# Substitutions in a minibinder against a bacterial SCP2 domain-containing protein

The starting design was a 68-residue, three-helix minibinder, set against a mostly helical surface of a bacterial SCP2 domain-containing protein. All structures and binding effects here were computed rather than measured, and they may be mistaken.

Target sequence: MAEVIDLEGFRRKLAADQAFRTWLARFKEQFGPETRLQDLSPHTLLYLASPGEDNLYVYFDLIMGAQGLGGSVRFRLDDLDYTVKLKIMDTAFALVDRVRFEVMRRLGWVDAAPGMDTPLIELVQQAWRKGTAFVRELPQLSARHPEFEGYRSLHPMDQAVFLRRLIPRAVSQFRAQLEEKQSD

Starting design: MEAEELLKMIDEILKNPDIDEVDRLEVEILKPIVEEYAGKITIEKAFMKKQVFRKKLARLKRERRRRQ

Computed backbone of the complex, before any changes:
């Protein structure tokens, strides 16, 4: 009876150990089963949000651990069934969206980012299970944003396009803020 | 792994004639997502490409349900 109650906690701890093994080495930060999207340091968040970084491997490690698919050494695409590979890729890009909306939240452009309060391990599991429904969850532009009134008047499809067009500006501005702090 | 390497793997999967038709269409939808991420196409072009394959996928899934 006690073992059954603790089984989910044990599985989450194992998933986190596998998922974050390479994260500790790369970011030199602590990660655990309760680490949430909103808990990520600005430096880690920027790395995950930036195109042109070699960050897809970091997402794949997280997903492999969260899904109990073995450690990162089994991450090689040739070793997995192609349907599992496709699911990993789909899940990774769904998570990229969440990371980039958190960047917008840190800039004050949205008041909340979908999944900001959810542990990363659980967020992966939600993305894997929900598929398209997960991707449809979008933030709302903050009422304080200068373009809010124009945004509010758009049809939902146009709102989605508007938000996605902000992504390169958000990443660029977030990078500039971090670089400004480092230069004193 | 960079997005360009992932695009090469996607193209290799699409060359396989034995891939299930539903899975092929899902790969065709994934490709413009990766291309947009890599900066190779605009968000508008990616949306249009995805919509073509999403319509085909929905039709195929309906047809399979009717047969079973």

Binder helices 1 and 2 covered a hydrophobic patch, with L6, V27, L30, I33 and V34 spread over target L86, M89 and F93. Around the loop between these helices, binder I19, D20 and D23 gathered on target Y82. Farther along helix 2, binder Y37 lay among target P51, F93, V96 and R100. Helix 3 presented I43, E44 and F47 to a separate stretch of the target, which carried M157, R164 and R165.

Each trial altered the template, meaning the best design up to that point.

## Trial 1: E44W

Relative to the template, E44W was predicted to be highly detrimental to binding. The glutamate on helix 3 had rested against target R165 and formed a salt bridge with it. With tryptophan, the binder had no reliable placement, plausibly because a bulky neutral ring could not replace that charge pairing.

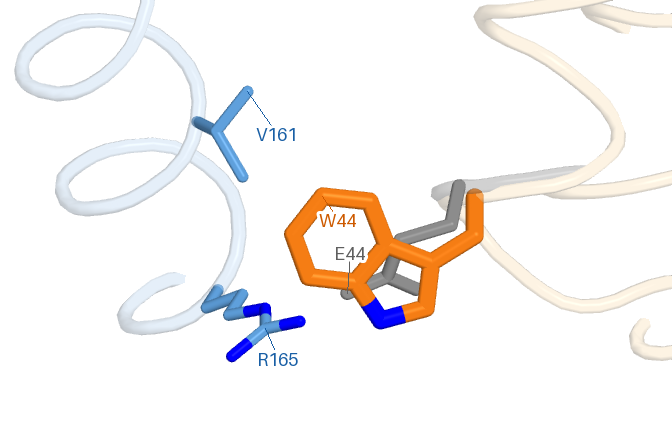
E44W superposed on the template's pose, with the old side chain in gray, the new one in orange and target V161 and R165 in blue. Each close-up shows one of several predicted models, with close polar atoms joined by dashes; the discussion ignores those that don't recur across predictions.

## Trial 2: I33Y

Here was the picture for I33Y: it was expected to bind worse. The isoleucine on helix 2 had leaned on target F93, and the tyrosine's contacts were uncertain. A larger ring with a polar tip may have fitted poorly into this hydrophobic contact.

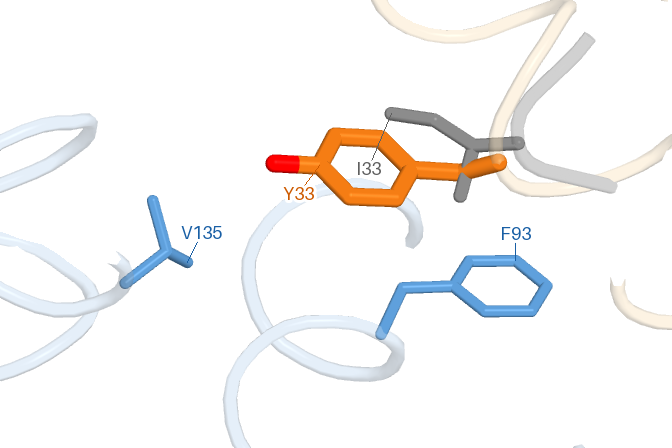
I33Y beside target F93 and V135.

## Trial 3: I43M

As for I43M, predicted binding suffered. The isoleucine on helix 3 had lain against target R164 and R165, whose aliphatic stems offer some nonpolar surface. Methionine kept the hydrophobicity but gave no well-defined complex, so its length and flexibility were possible liabilities.

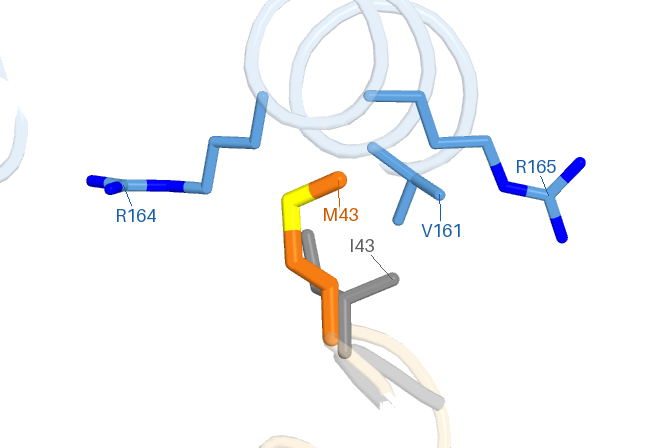
I43M overlaid on the template's pose, with target V161, R164 and R165.

## Trial 4: F47A

The model suggested that F47A left affinity lower than before. The phenylalanine on helix 3 had met target M157, a typically favorable pairing of aromatic ring and thioether. The variant's placement was unsure, but a methyl group probably could not span that distance.

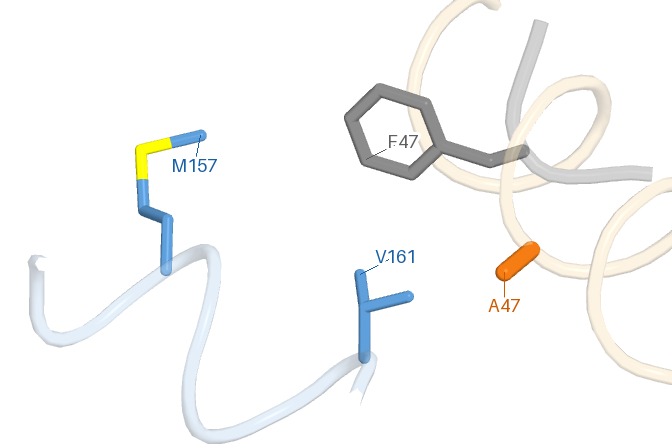
F47A with target M157 and V161.

## Trial 5: I19Y

I19Y was likely to be much worse for binding than the template. This loop isoleucine had sat against target Y82, which also hydrogen-bonded to binder D20 and D23. No dependable arrangement emerged with tyrosine, whose ring may have crowded that small cluster.

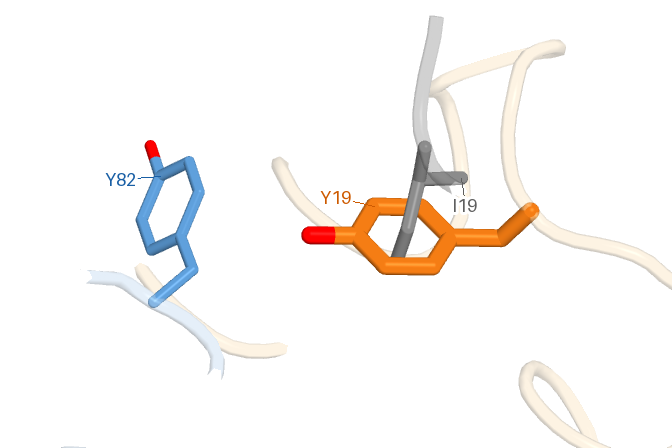
I19Y next to target Y82.

## Trial 6: I43Q

The story with I43Q was that it bound worse in the model. Isoleucine's contacts with target R164 and R165 gave way to an uncertain fit. Glutamine can hydrogen-bond to arginine, but like methionine it may have been too long for this spot.

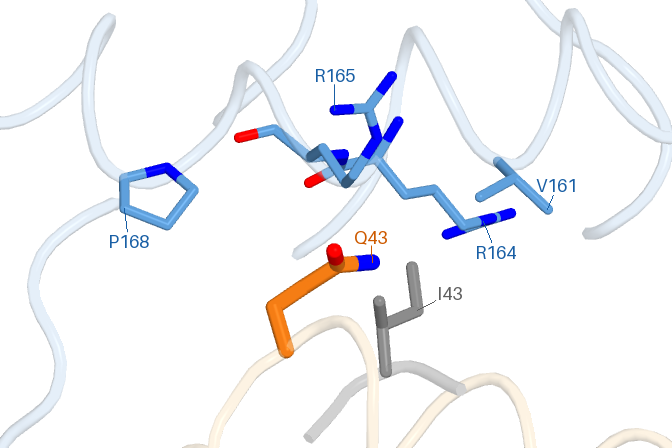
I43Q among target V161, R164, R165 and P168.

## Trial 7: I13V

With I13V, computed binding weakened. The isoleucine on helix 1 had only grazed target L86, yet removing one carbon left the binder without a convincing position. So slight a contact did not readily explain the loss.

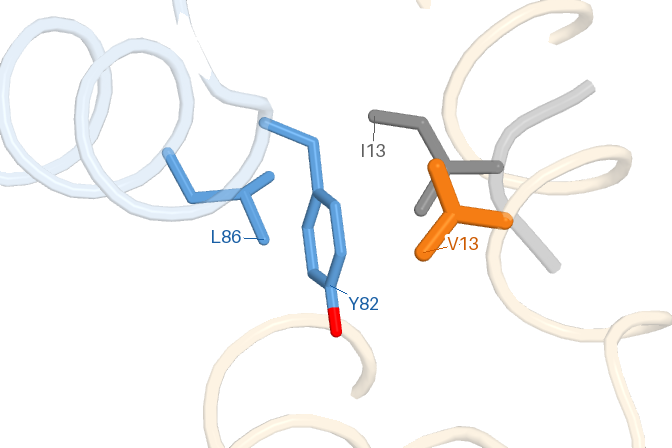
I13V near target Y82 and L86.

## Trial 8: Y37V

The calculation put affinity far lower after Y37V. The tyrosine on helix 2 had nestled among target P51, F93, V96 and R100 while hydrogen-bonding to target N55. Valine's contacts could not be established, but it has neither the reach nor the hydroxyl, and presumably left that site unfilled.

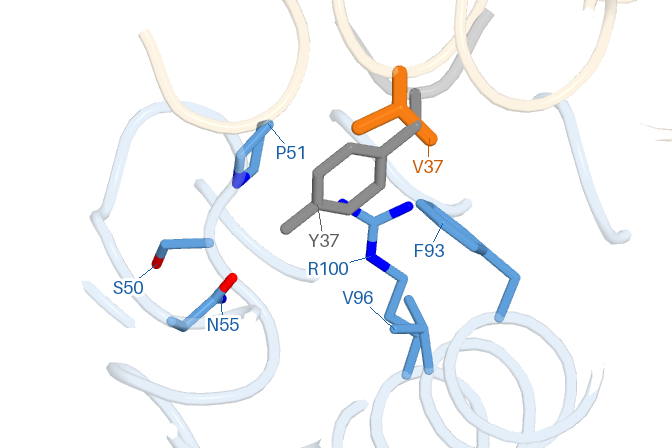
Y37V superposed on the template's pose, with target S50, P51, N55, F93, V96 and R100.

## Trial 9: I19L

Compared with the template, I19L was predicted to harm binding. Where isoleucine had held against target Y82, leucine yielded no trustworthy geometry. The two are isomers, so this result, taken with I19Y, suggested that the loop position depended on shape as well as hydrophobicity.

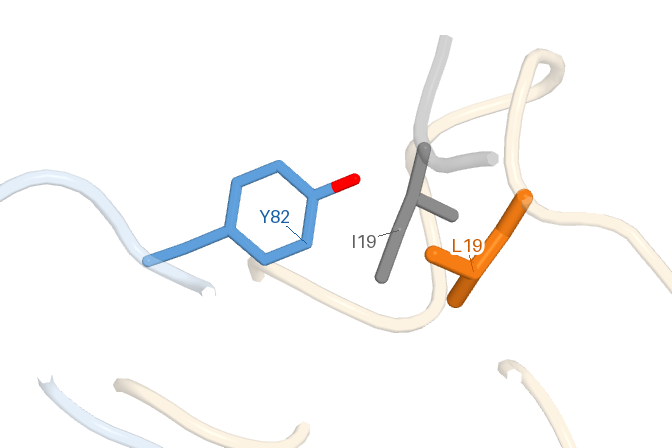
I19L beside target Y82.

## Trial 10: E44Y

For the E44Y variant, the upshot was weaker predicted binding. The carboxylate that had paired with target R165 was gone, and the bound arrangement became doubtful. Tyrosine cost less than tryptophan, but both results pointed to the value of a negative charge here.

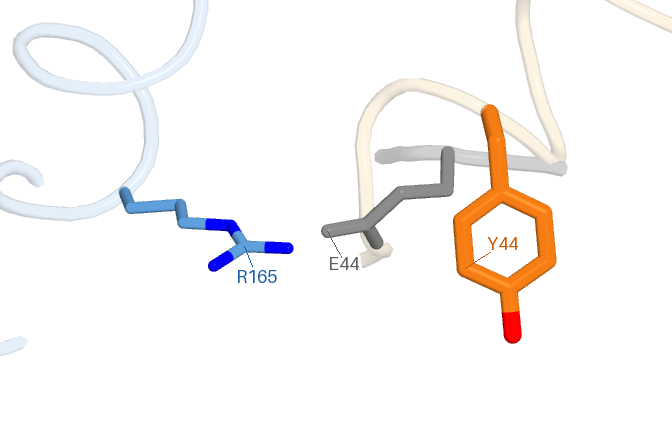
E44Y overlaid on the template's pose, with target R165.

## Trial 11: I43P

In the case of I43P, modelled binding improved greatly. Proline lay against target R164 and R165 just as isoleucine had, and the new contacts appeared elsewhere. Binder E36 formed a salt bridge with target R164, binder Y37 hydrogen-bonded to the backbone of target S50, and binder E44 settled against target V161.

Proline often disrupts helices but is well tolerated near their beginning, where this one sat. Its compact ring may have let the neighboring residues seat more closely. I43P was carried forward into the template.

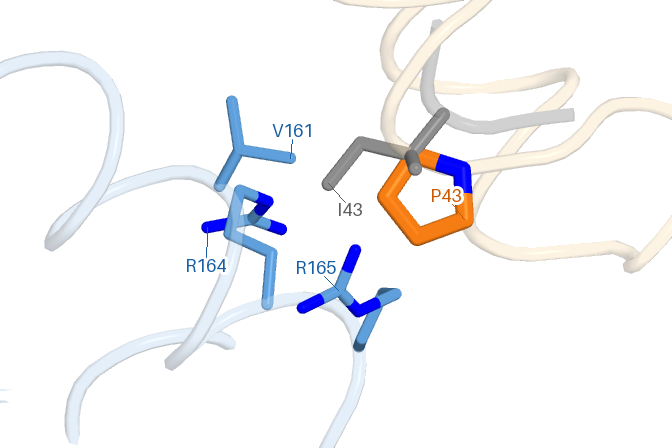
I43P with target V161, R164 and R165.

## Trial 12: E26R

The model indicated that E26R left affinity about where it was. This helix 2 glutamate had been near the like-charged target D90 in the starting design, but it had no consistent target contact in the current template, so there was perhaps little repulsion to relieve. Arginine merely brushed target L86, and the hydrogen bond from binder Y37 to target S50 was lost. The template kept E26.

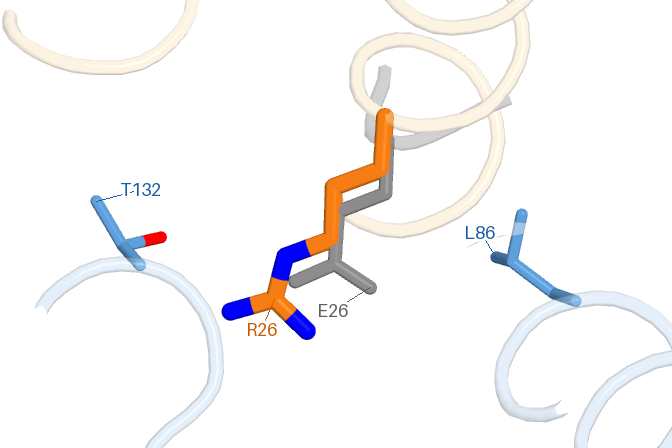
E26R with target L86 and T132.

## Trial 13: V27A

Relative to the template, V27A was predicted to benefit binding. The valine on helix 2 had pressed on target L86, which alanine scarcely reached. In exchange, binder I13 gained contact with target K85 and L86, and binder L30 also closed on L86. Trimming one side chain apparently made room for its neighbors to pack. V27A joined I43P in the template.

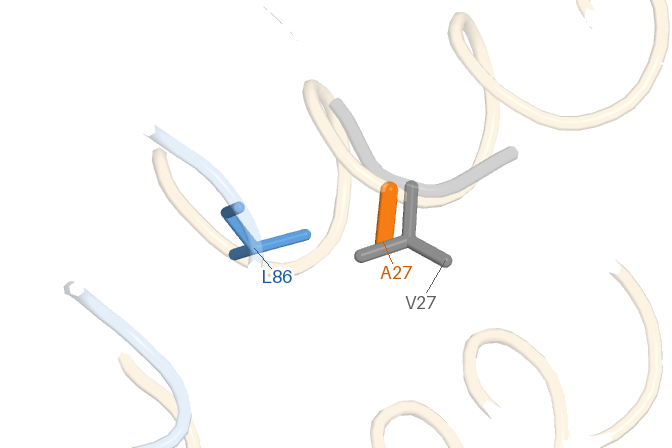
V27A beside target L86.

## Trial 14: P43K

Here was how P43K came out: it was expected to bind far worse. Proline had fitted against target R164 and R165, whereas lysine left the complex poorly defined. A long, positively charged side chain probably brought both crowding and repulsion next to those arginines.

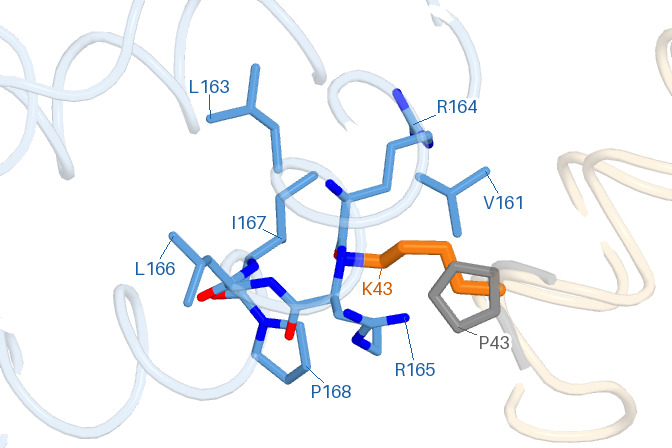
P43K superposed on the template's pose, with target V161 and L163 through P168, including R164 and R165.

## Trial 15: P43A

As for P43A, predicted binding was essentially unaffected. Alanine retained proline's contacts with target R164 and R165. Binder E2 picked up a contact with target E53, while binder E36 lost its packing against target R164. The result suggested that small size mattered more here than proline's backbone constraint. The template kept P43.

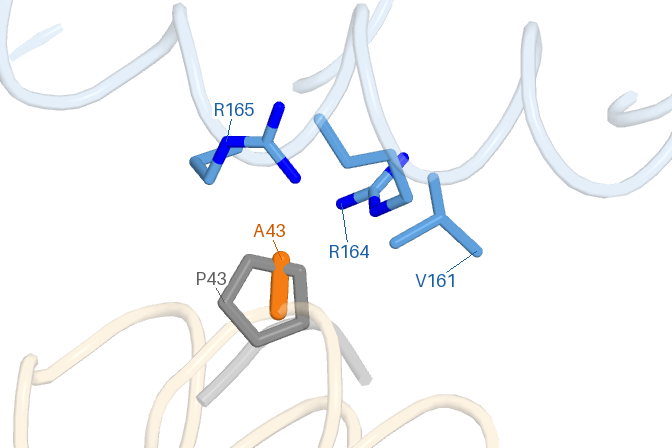
P43A with target V161, R164 and R165.

## The final design

The best design was V27A/I43P, which had a confidently modelled interface and was predicted to bind far better than the start.

Final sequence: MEAEELLKMIDEILKNPDIDEVDRLEAEILKPIVEEYAGKITPEKAFMKKQVFRKKLARLKRERRRRQ

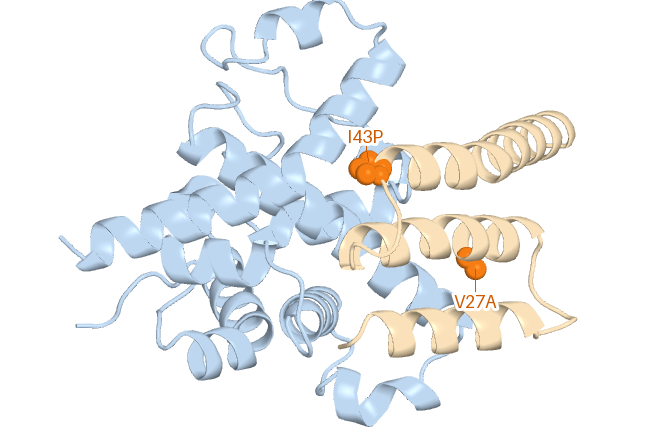
The whole final complex, with the target in pale blue, the binder in pale orange and the V27A and I43P side chains as orange spheres.

## What this target wants from a binder

The predictions favored hydrophobic cover over target L86, M89 and F93, supplied by binder L6, I10, I13, L30, I33 and V34, with a small alanine at 27 apparently leaving room for that packing. At target Y82, they favored isoleucine at binder position 19, alongside hydrogen bonds from D20 and D23. Binder position 37 called for tyrosine, with its ring among target P51, F93, V96 and R100 and a hydrogen bond to the target backbone at S50.

Opposite target R164 and R165, the preferred arrangement was a compact proline or alanine at binder position 43, with glutamates at 36 and 44 to pair with the arginines. Nearby, binder F47 covered target M157 and V161.

On the binder, the predictions argued against long side chains at 43, particularly a positive one, and against aromatics in place of E44. They also disfavored tyrosine at 19 or 33, leucine at 19, and shortening I13, Y37 or F47.